Interviewer: The target is parafibromin: MAISDWCLLFLVNTTAFVLSLANSSRTPIIIIPAATTSLITMLNAKDLLQDLKFITSEDKKKQGIQRDNEVLLQRRKDQVQPGGATISVTVPYRVIDQPLKLAPQDWDRVVAVFVQGPAWQFKGWPWLLPDGSPVDIFAKIRAFHLKYDEARMDPNVQKWDVTVLELSHHKRHLDRPVFLRFWETLDRYMVKHKSHLRF
The starting nanobody is: QVQLQESGGGLVQAGGSLRLSCKASGIRFIFQEQTWYRQAPGKERELVALIGRAGIIKTVDSVKGRFTISRDNVQNTVYLEMNNLKPEDTAVYYCNAERTNRLTDYWGQGTQVTVSS

Predicted complex (target, then binder):
């Protein structure tokens, strides 16, 4: 590696390191697809994952909502305290759709990815195998795919055996269990693999 | 019908070694995550070691360097090699297999490990 490549990496990491210090070092990161055809986008991620109800990105655009570079979720959950009492707590999660801008040290905070389907979504990621296969990525973090129940299953999604979350196209009262399943799956992973993060 | 069968437990003196085995039928371990848990009397069940779908291993700090998890995909068996055993390792050890995309897990019946001082 040329000396100039090391200098550029250091400068980029310095800037990203300062931005990472502005965020809690224990806040988990969820990656979503950047594609505008994704059912989850930076426009609706808060509605889906925080409020547990599906609103299309098109409807969010009609409301005048503009995209941010990141979304901070405030997840409410019940925690059992010592002695058996239950309290409601709020836990932050960071949602992004441009993971290649993460500083190298921030990748340890990545806990979930929403898979669009095409393998090129993972181009440039750490843990990508030389043949372009993302199987090591899915071994390190939990992978999810959001689709309508009537839609065909993407061949890569099927091959990779990721967690598929199916939405009814019409019955909005069925949304909450879908997103609760996302959180239950993620919590079980984080207990086993990411106990050093706040969740 | 999925079944997990633990074996290899028993009584051993402090400093000794045991090798636990967990053999599965009805599922293929290569597609699952396997975890060894233990539960001492009056305590909560705790994770000891796990081996993931891609062979990624995690071992808790209290047993790191003494316990080693491994998997034989041909025999469909996961192992826990326990060395330099201490009285505080005394517990029932349980094998767990989990398919995370289904929120489904399976448990063995447990095998007793007793470490005498």
């Amino acid at each position: 590696m040329a000396i100039s490549d090391w200098c550029l990496l250091f400068l980029v990491n310095t800037t990203a390191f300062v931005l990472s210090l502005a965020n809690s070092s224990r806040t988990p990161i969820i990656i979503i697809p950047a594609a505008t055809t994704s059912l989850i986008t930076m426009l609706n991620a808060k509605d889906l994952l925080q409020d547990l109800k599906f609103i299309t990105s098109e409807d969010k655009k009609k409301q005048g909502i503009q995209r941010d570079n990141e979304v901070l979720l405030q997840r409410r959950k019940d925690q059992v305290q010592p002695g058996g009492a239950t309290i409601s707590v709020t836990v932050p999660y960071r949602v992004i759709d441009q993971p290649l801008k993460l500083a190298p040290q921030d990748w340890d905070r990545v806990v979930a990815v929403f898979v669009q389907g095409p393998a090129w979504q993972f181009k440039g990621w750490p843990w990508l195998l030389p043949d372009g296969s993302p199987v090591d990525i899915f071994a390190k973090i939990r992978a999810f795919h959001l689709k309508y129940d009537e839609a065909r299953m993407d061949p890569n999604v099927q091959k990779w055996d990721v967690t598929v979350l199916e939405l009814s196209h019409h019955k909005r009262h069925l949304d909450r269990p879908v997103f609760l399943r996302f959180w239950e799956t993620l919590d079980r992973y984080m207990v086993k693999h990411k106990s050093h993060l706040r969740f | 019908q999925v079944q997990l069968q633990e074996s290899g437990g028993g009584l051993v003196q402090a400093g000794g070694s045991l090798r636990l085995s967990c053999k599965a039928s009805g599922i293929r371990f290569i597609f699952q995550e396997q975890t060894w848990y233990r539960q001492a009397p009056g305590k909560e069940r705790e994770l000891v070691a796990l081996i993931g779908r891609a062979g990624i291993i995690k071992t808790v700090d209290s047993v790191k360097g003494r316990f080693t998890i491994s998997r034989d995909n041909v025999q469909n068996t996961v192992y826990l090699e326990m060395n330099n055993l201490k009285p505080e390792d005394t517990a029932v050890y349980y094998c767990n297999a989990e398919r995370t995309n289904r929120l489904t897990d399976y448990w063995g019946q447990g095998t007793q490990v007793t470490v005498s001082s």

Designer: All structures and binding effects here are computed, and none has been measured.

Interviewer: Numbering sequentially along each chain, what does the binder replacement p.Arg53Asn in CDR2 do?

Designer: Predicted affinity is lower. Binder Arg53 only grazes the target's loop residues Trp160 and Asp161, and with the shorter, neutral asparagine the nanobody cannot be placed reliably. Such faint contact does not explain the loss. The starting sequence remains the template, the best design so far.

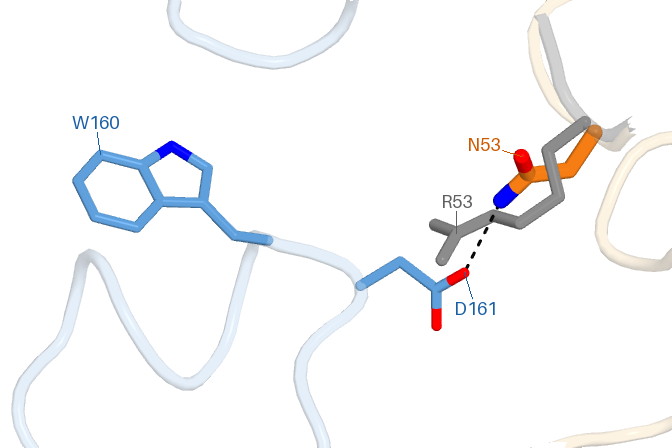
Replacement p.Arg53Asn beside target Trp160 and Asp161, with the old side chain gray, the new one orange and target residues blue. The close-ups each come from a single predicted structure, whose polar contacts are dashed; only those that persist from model to model count as bonds in the text.

Interviewer: What about p.Leu50Glu/p.Asn101Asp, in CDR2 and CDR3?

Designer: The pair is predicted to impair binding. Binder Leu50 rests against the target's helical Lys192 and His193, while binder Asn101 hydrogen-bonds to target Asp161. An aspartate could repel that acidic partner, and glutamate gives up a hydrophobic surface. But the new complex is uncertain, and neither replacement can be singled out.

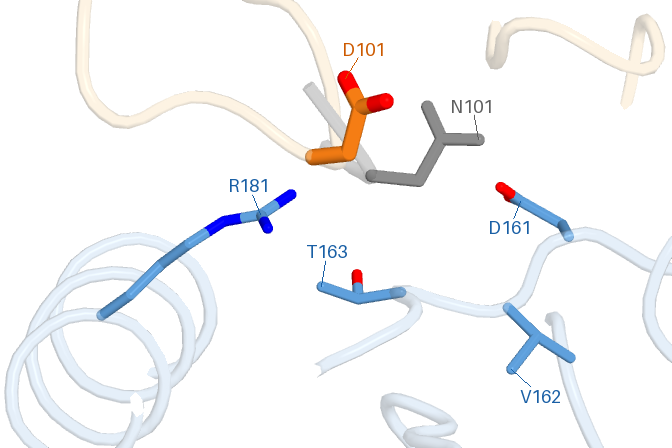
Replacement p.Asn101Asp with target Asp161, Val162, Thr163 and Arg181.

Interviewer: And p.Thr35Tyr/p.Leu50Met, in CDR1 and CDR2?

Designer: This design is expected to reduce affinity. Both positions face target Lys192, which binder Thr35 only brushes. An aromatic ring beside a longer, flexible methionine might crowd that spot, though no dependable binding arrangement emerges to show it.

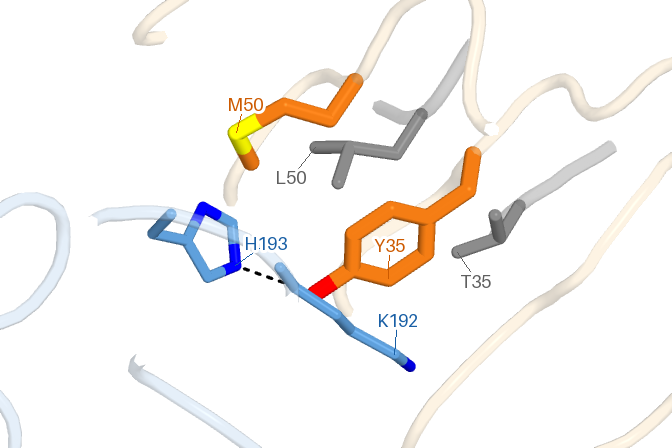
Replacements p.Thr35Tyr/p.Leu50Met with target Lys192 and His193.

Interviewer: How does p.Arg99Tyr in CDR3 fare?

Designer: It is predicted to diminish binding, so the template stays. Binder Arg99 forms a salt bridge with target Asp161, which neutral tyrosine cannot do. Losing positive charge near that acid is a plausible cause, although the tyrosine's own contacts are unresolved.

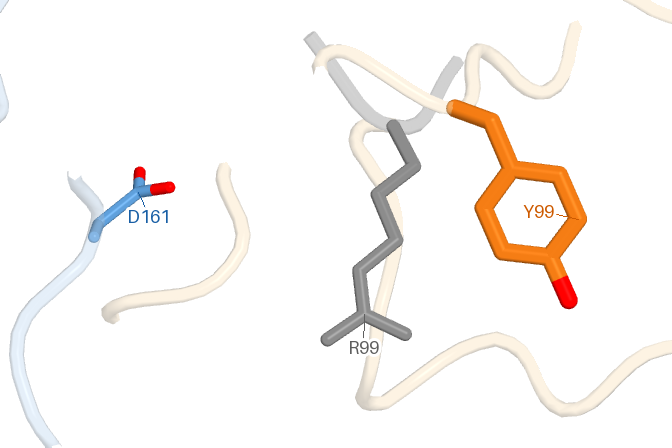
Replacement p.Arg99Tyr with target Asp161.

Interviewer: What happens with p.Asn101Lys/p.Leu103Gly, both in CDR3?

Designer: Predicted affinity is much higher, and this becomes the template. Where binder Asn101 bonded to target Asp161, the longer lysine hydrogen-bonds to the backbone of target Val157, Gln158 and Trp160, and pairs backbone to backbone with target Val164. Its charged amine suits the carbonyl oxygens available where a helix gives way to a loop. Binder Gly103 gives up leucine's contact with target Glu184, but its backbone bonds to target Thr185 as well as Arg188.

Nearby, binder Glu98 trades its salt bridge with target Lys192 for one with Arg142, and binder Thr100 engages target Asp161 as binder Arg99 lets go. The loop appears to resettle, and the credit belongs to the pair.

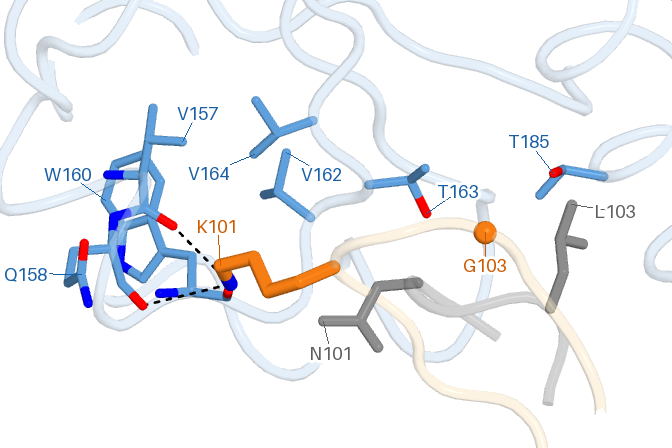
Replacements p.Asn101Lys/p.Leu103Gly with target Val157, Gln158, Trp160, Val164 and Thr185.

Interviewer: What does p.Leu50Phe do on that template?

Designer: It is predicted to impair binding severely. Leucine lies against target Lys192 and His193, whereas phenylalanine leaves the nanobody without a trustworthy placement. The rigid ring may be hard to accommodate with the rest of this interface unchanged.

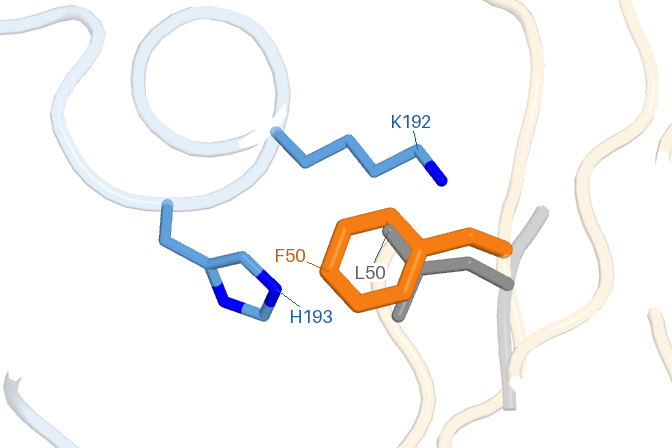
Replacement p.Leu50Phe with target Lys192 and His193.

Interviewer: And p.Leu50Val/p.Thr100Pro?

Designer: Predicted affinity is far lower. Valine has less reach than leucine toward target Lys192 and His193. In CDR3, binder Thr100 hydrogen-bonds to target Asp161 and, through its backbone, to target Thr163. Proline lacks an amide hydrogen and constrains the loop. Either replacement could be responsible, and the modeled complex is too uncertain to show what happens.

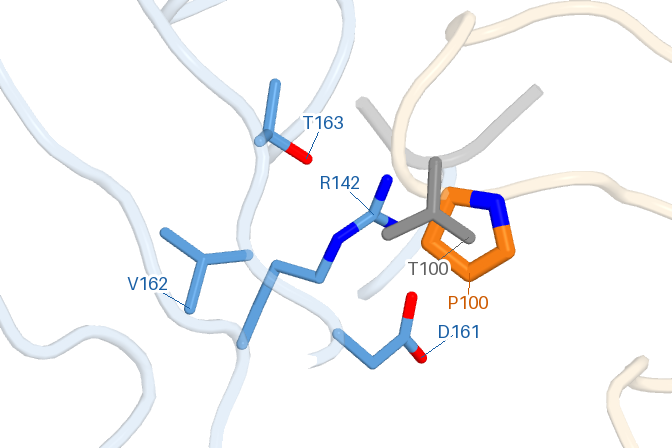
Replacement p.Thr100Pro with target Arg142, Asp161, Val162 and Thr163.

Interviewer: What about p.Leu50Phe/p.Asp105Val?

Designer: Predicted affinity is about unchanged, and the template is kept. Phenylalanine here contacts target Lys192 and His193 as leucine did. In CDR3, binder Val105 still touches target Arg188 but loses aspartate's salt bridge. Binder Arg102 gains a bridge to target Glu166, and binder Thr35 settles against target Lys192. Since phenylalanine alone is so costly, valine appears to compensate, though the contacts do not make clear how.

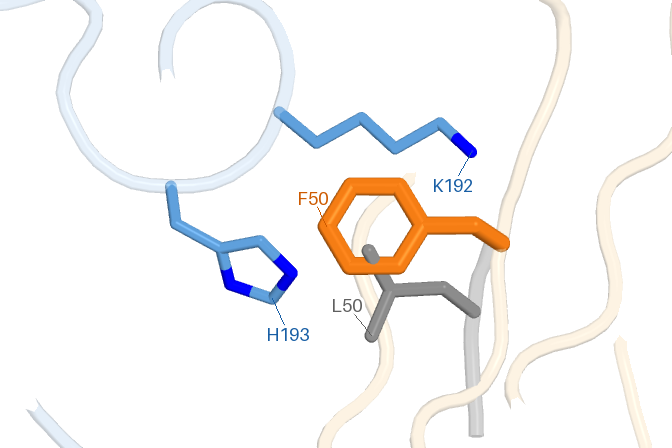
Replacement p.Leu50Phe with target Lys192 and His193.

Interviewer: How does p.Ala54Arg in CDR2 fare?

Designer: It is predicted to boost binding and joins the template. Alanine has no lasting contact, while arginine reaches target Val135 on a helix. Its long aliphatic stem probably supplies useful surface against that hydrophobic residue. The gain comes even though binder Thr100 loses its hydrogen bond to target Asp161.

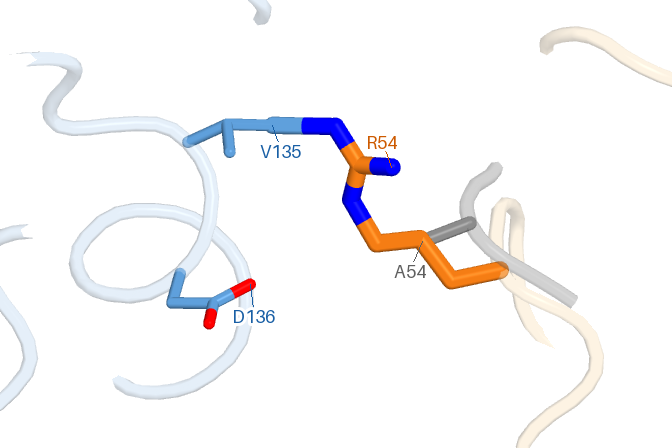
Replacement p.Ala54Arg with target Val135 and Asp136.

Interviewer: What follows from p.Thr35Glu/p.Lys101Met?

Designer: That is expected to reduce affinity sharply. Methionine resembles lysine in length but has no amine to bond with the backbone of target Val157, Gln158 and Trp160. This seems a likely cause, but glutamate also brings a new charge near target Lys192, and neither new side chain can be located with confidence.

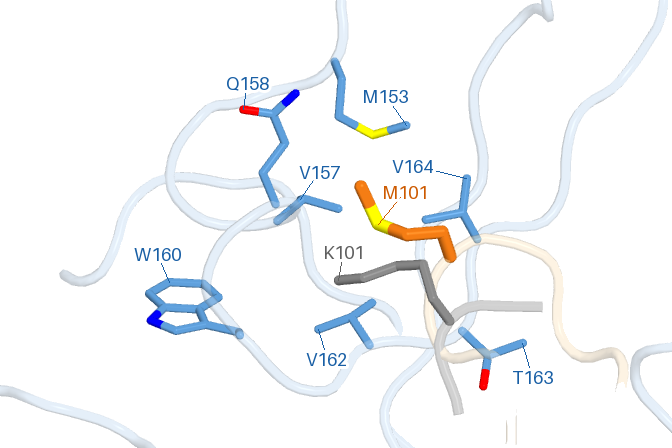
Replacement p.Lys101Met with target Val157, Gln158, Trp160 and Val164.

Interviewer: And p.Arg102Tyr/p.Gly103His, in CDR3?

Designer: Predicted affinity is much lower. The backbone of binder Arg102 bonds to target Arg181, while tyrosine holds no persistent contact. Histidine touches and hydrogen-bonds to target Thr185 and Arg188, but glycine's backbone already engaged both. Meanwhile binder Glu98 loses its salt bridge to target Arg188, so the new contacts may come at the expense of better ones.

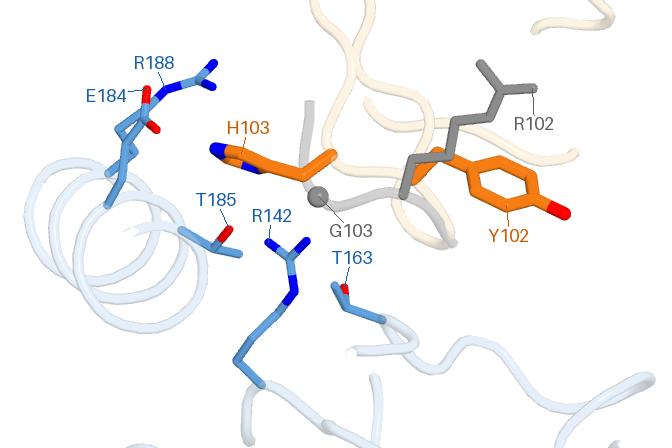
Replacements p.Arg102Tyr/p.Gly103His with target Glu184, Thr185 and Arg188.

Interviewer: What about p.Gly103Asn/p.Asp105Ser?

Designer: This design is predicted to diminish binding greatly. Asparagine maintains hydrogen bonds to target Thr185 and Arg188, but serine loses aspartate's hold on that arginine. Binder Glu98 also abandons target Arg142 and Arg188 for Lys192, which in turn loses contact with binder Leu47. Target Arg188 is left without either acidic partner, a likely part of the cost.

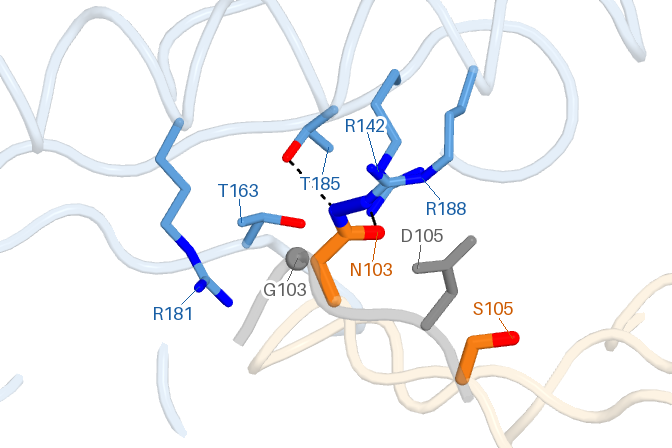
Replacements p.Gly103Asn/p.Asp105Ser with target Arg142, Thr185 and Arg188.

Interviewer: And p.Gly103Asn/p.Asp105Asn?

Designer: Predicted affinity is lower than the template's, though the drop is smaller than with serine. Binder Asn105 has aspartate's shape without its charge and scarcely meets target Arg188, which again loses both salt bridges. This time binder Glu98 keeps its bridge to target Arg142 and binder Leu47 stays against target Lys192, which may soften the loss.

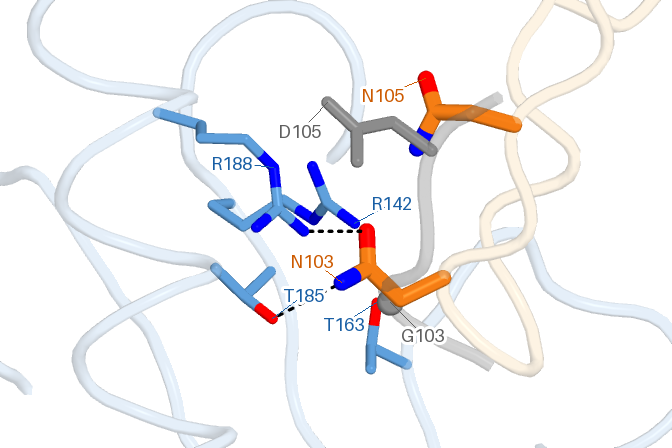
Replacements p.Gly103Asn/p.Asp105Asn with target Arg142, Thr185 and Arg188.

Interviewer: What happens with p.Leu50Tyr/p.Arg54Tyr?

Designer: The pair is expected to reduce affinity, so the template stands. Binder Tyr50 retains leucine's contacts and adds a hydrogen bond to target His193. Binder Tyr54 bonds to target Asp161 but gives up arginine's contact with target Val135, and binder Thr100 no longer leans on that aspartate. The added hydrogen bonds apparently do not repay the lost packing.

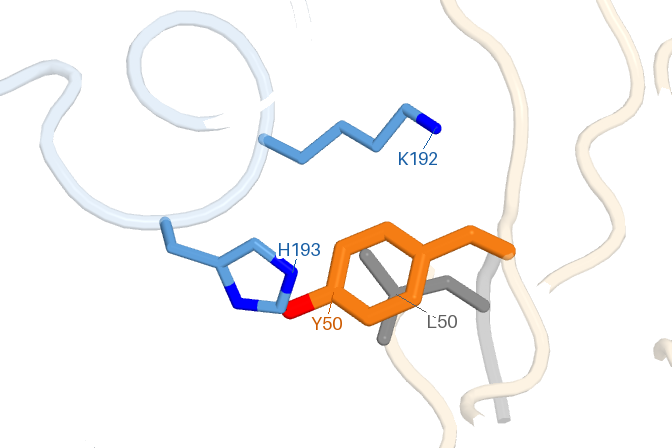
Replacement p.Leu50Tyr with target Lys192 and His193.

Interviewer: How does p.Arg53Asn/p.Thr100Ile fare?

Designer: It is predicted to improve binding and becomes the template. Beforehand, binder Arg53 forms a salt bridge with target Asp161 and bonds to the backbone of target Phe138; asparagine simply hydrogen-bonds to the aspartate. Binder Ile100 preserves threonine's contact with target Asp161 and its backbone bond to target Thr163, while offering more hydrophobic surface. Binder Glu98 also regains its bridge to target Lys192.

On the starting sequence, p.Arg53Asn alone lowers predicted affinity. Its partner and its surroundings both differ here, so the gain cannot be assigned to isoleucine alone.

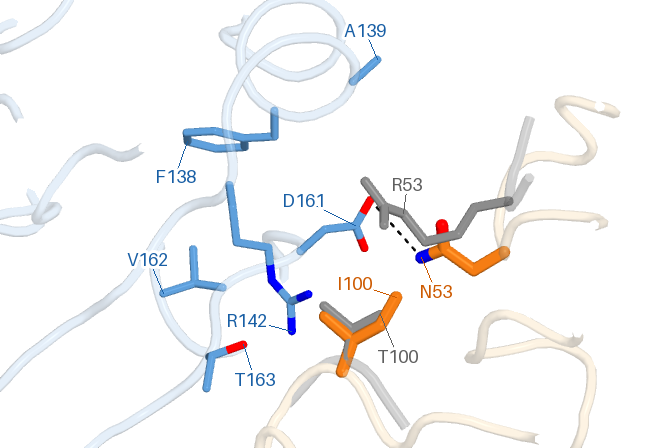
Replacements p.Arg53Asn/p.Thr100Ile with target Phe138, Asp161 and Thr163.

Interviewer: Which design is best overall?

Designer: The one carrying p.Arg53Asn/p.Ala54Arg/p.Thr100Ile/p.Asn101Lys/p.Leu103Gly. Its predicted affinity is much higher than the starting nanobody's, and its interface is modeled with confidence. Its sequence is: QVQLQESGGGLVQAGGSLRLSCKASGIRFIFQEQTWYRQAPGKERELVALIGNRGIIKTVDSVKGRFTISRDNVQNTVYLEMNNLKPEDTAVYYCNAERIKRGTDYWGQGTQVTVSS

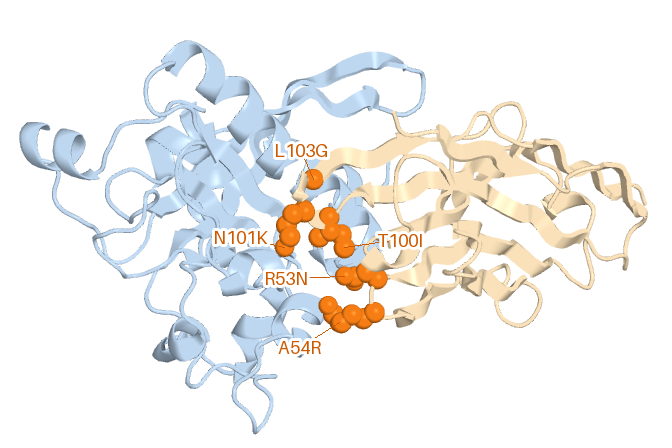
The whole final complex, with the target pale blue, the binder pale orange and side chains that differ from the start as orange spheres.

Interviewer: What does this target want from a binder?

Designer: Around the target's Asp161 loop, the predictions favor a long, positively charged donor at binder position 101, where lysine reaches the target backbone, together with glycine at 103 against the helix bearing target Thr185 and Arg188. They also favor the binder's polar Asn53 and hydrophobic Ile100 as a pair beside target Asp161, and a long side chain, binder Arg54, reaching target Val135.

The target's basic residues are best met by acids: binder Glu98 for target Arg142, Arg188 and Lys192, binder Asp105 for target Arg188, and binder Glu33 for target Lys192. That lysine is also cradled by the binder's aliphatic Leu47 and Leu50, with binder Lys58 bonding to its backbone.

The predictions discourage stripping target Arg188 of both acidic partners, and no design replacing binder Leu50 comes out ahead. Binder proline at 100, aspartate or methionine at 101, and histidine or asparagine at 103 also look unfavorable. Each appears only alongside another replacement, however, and the same replacement can fare differently in different company.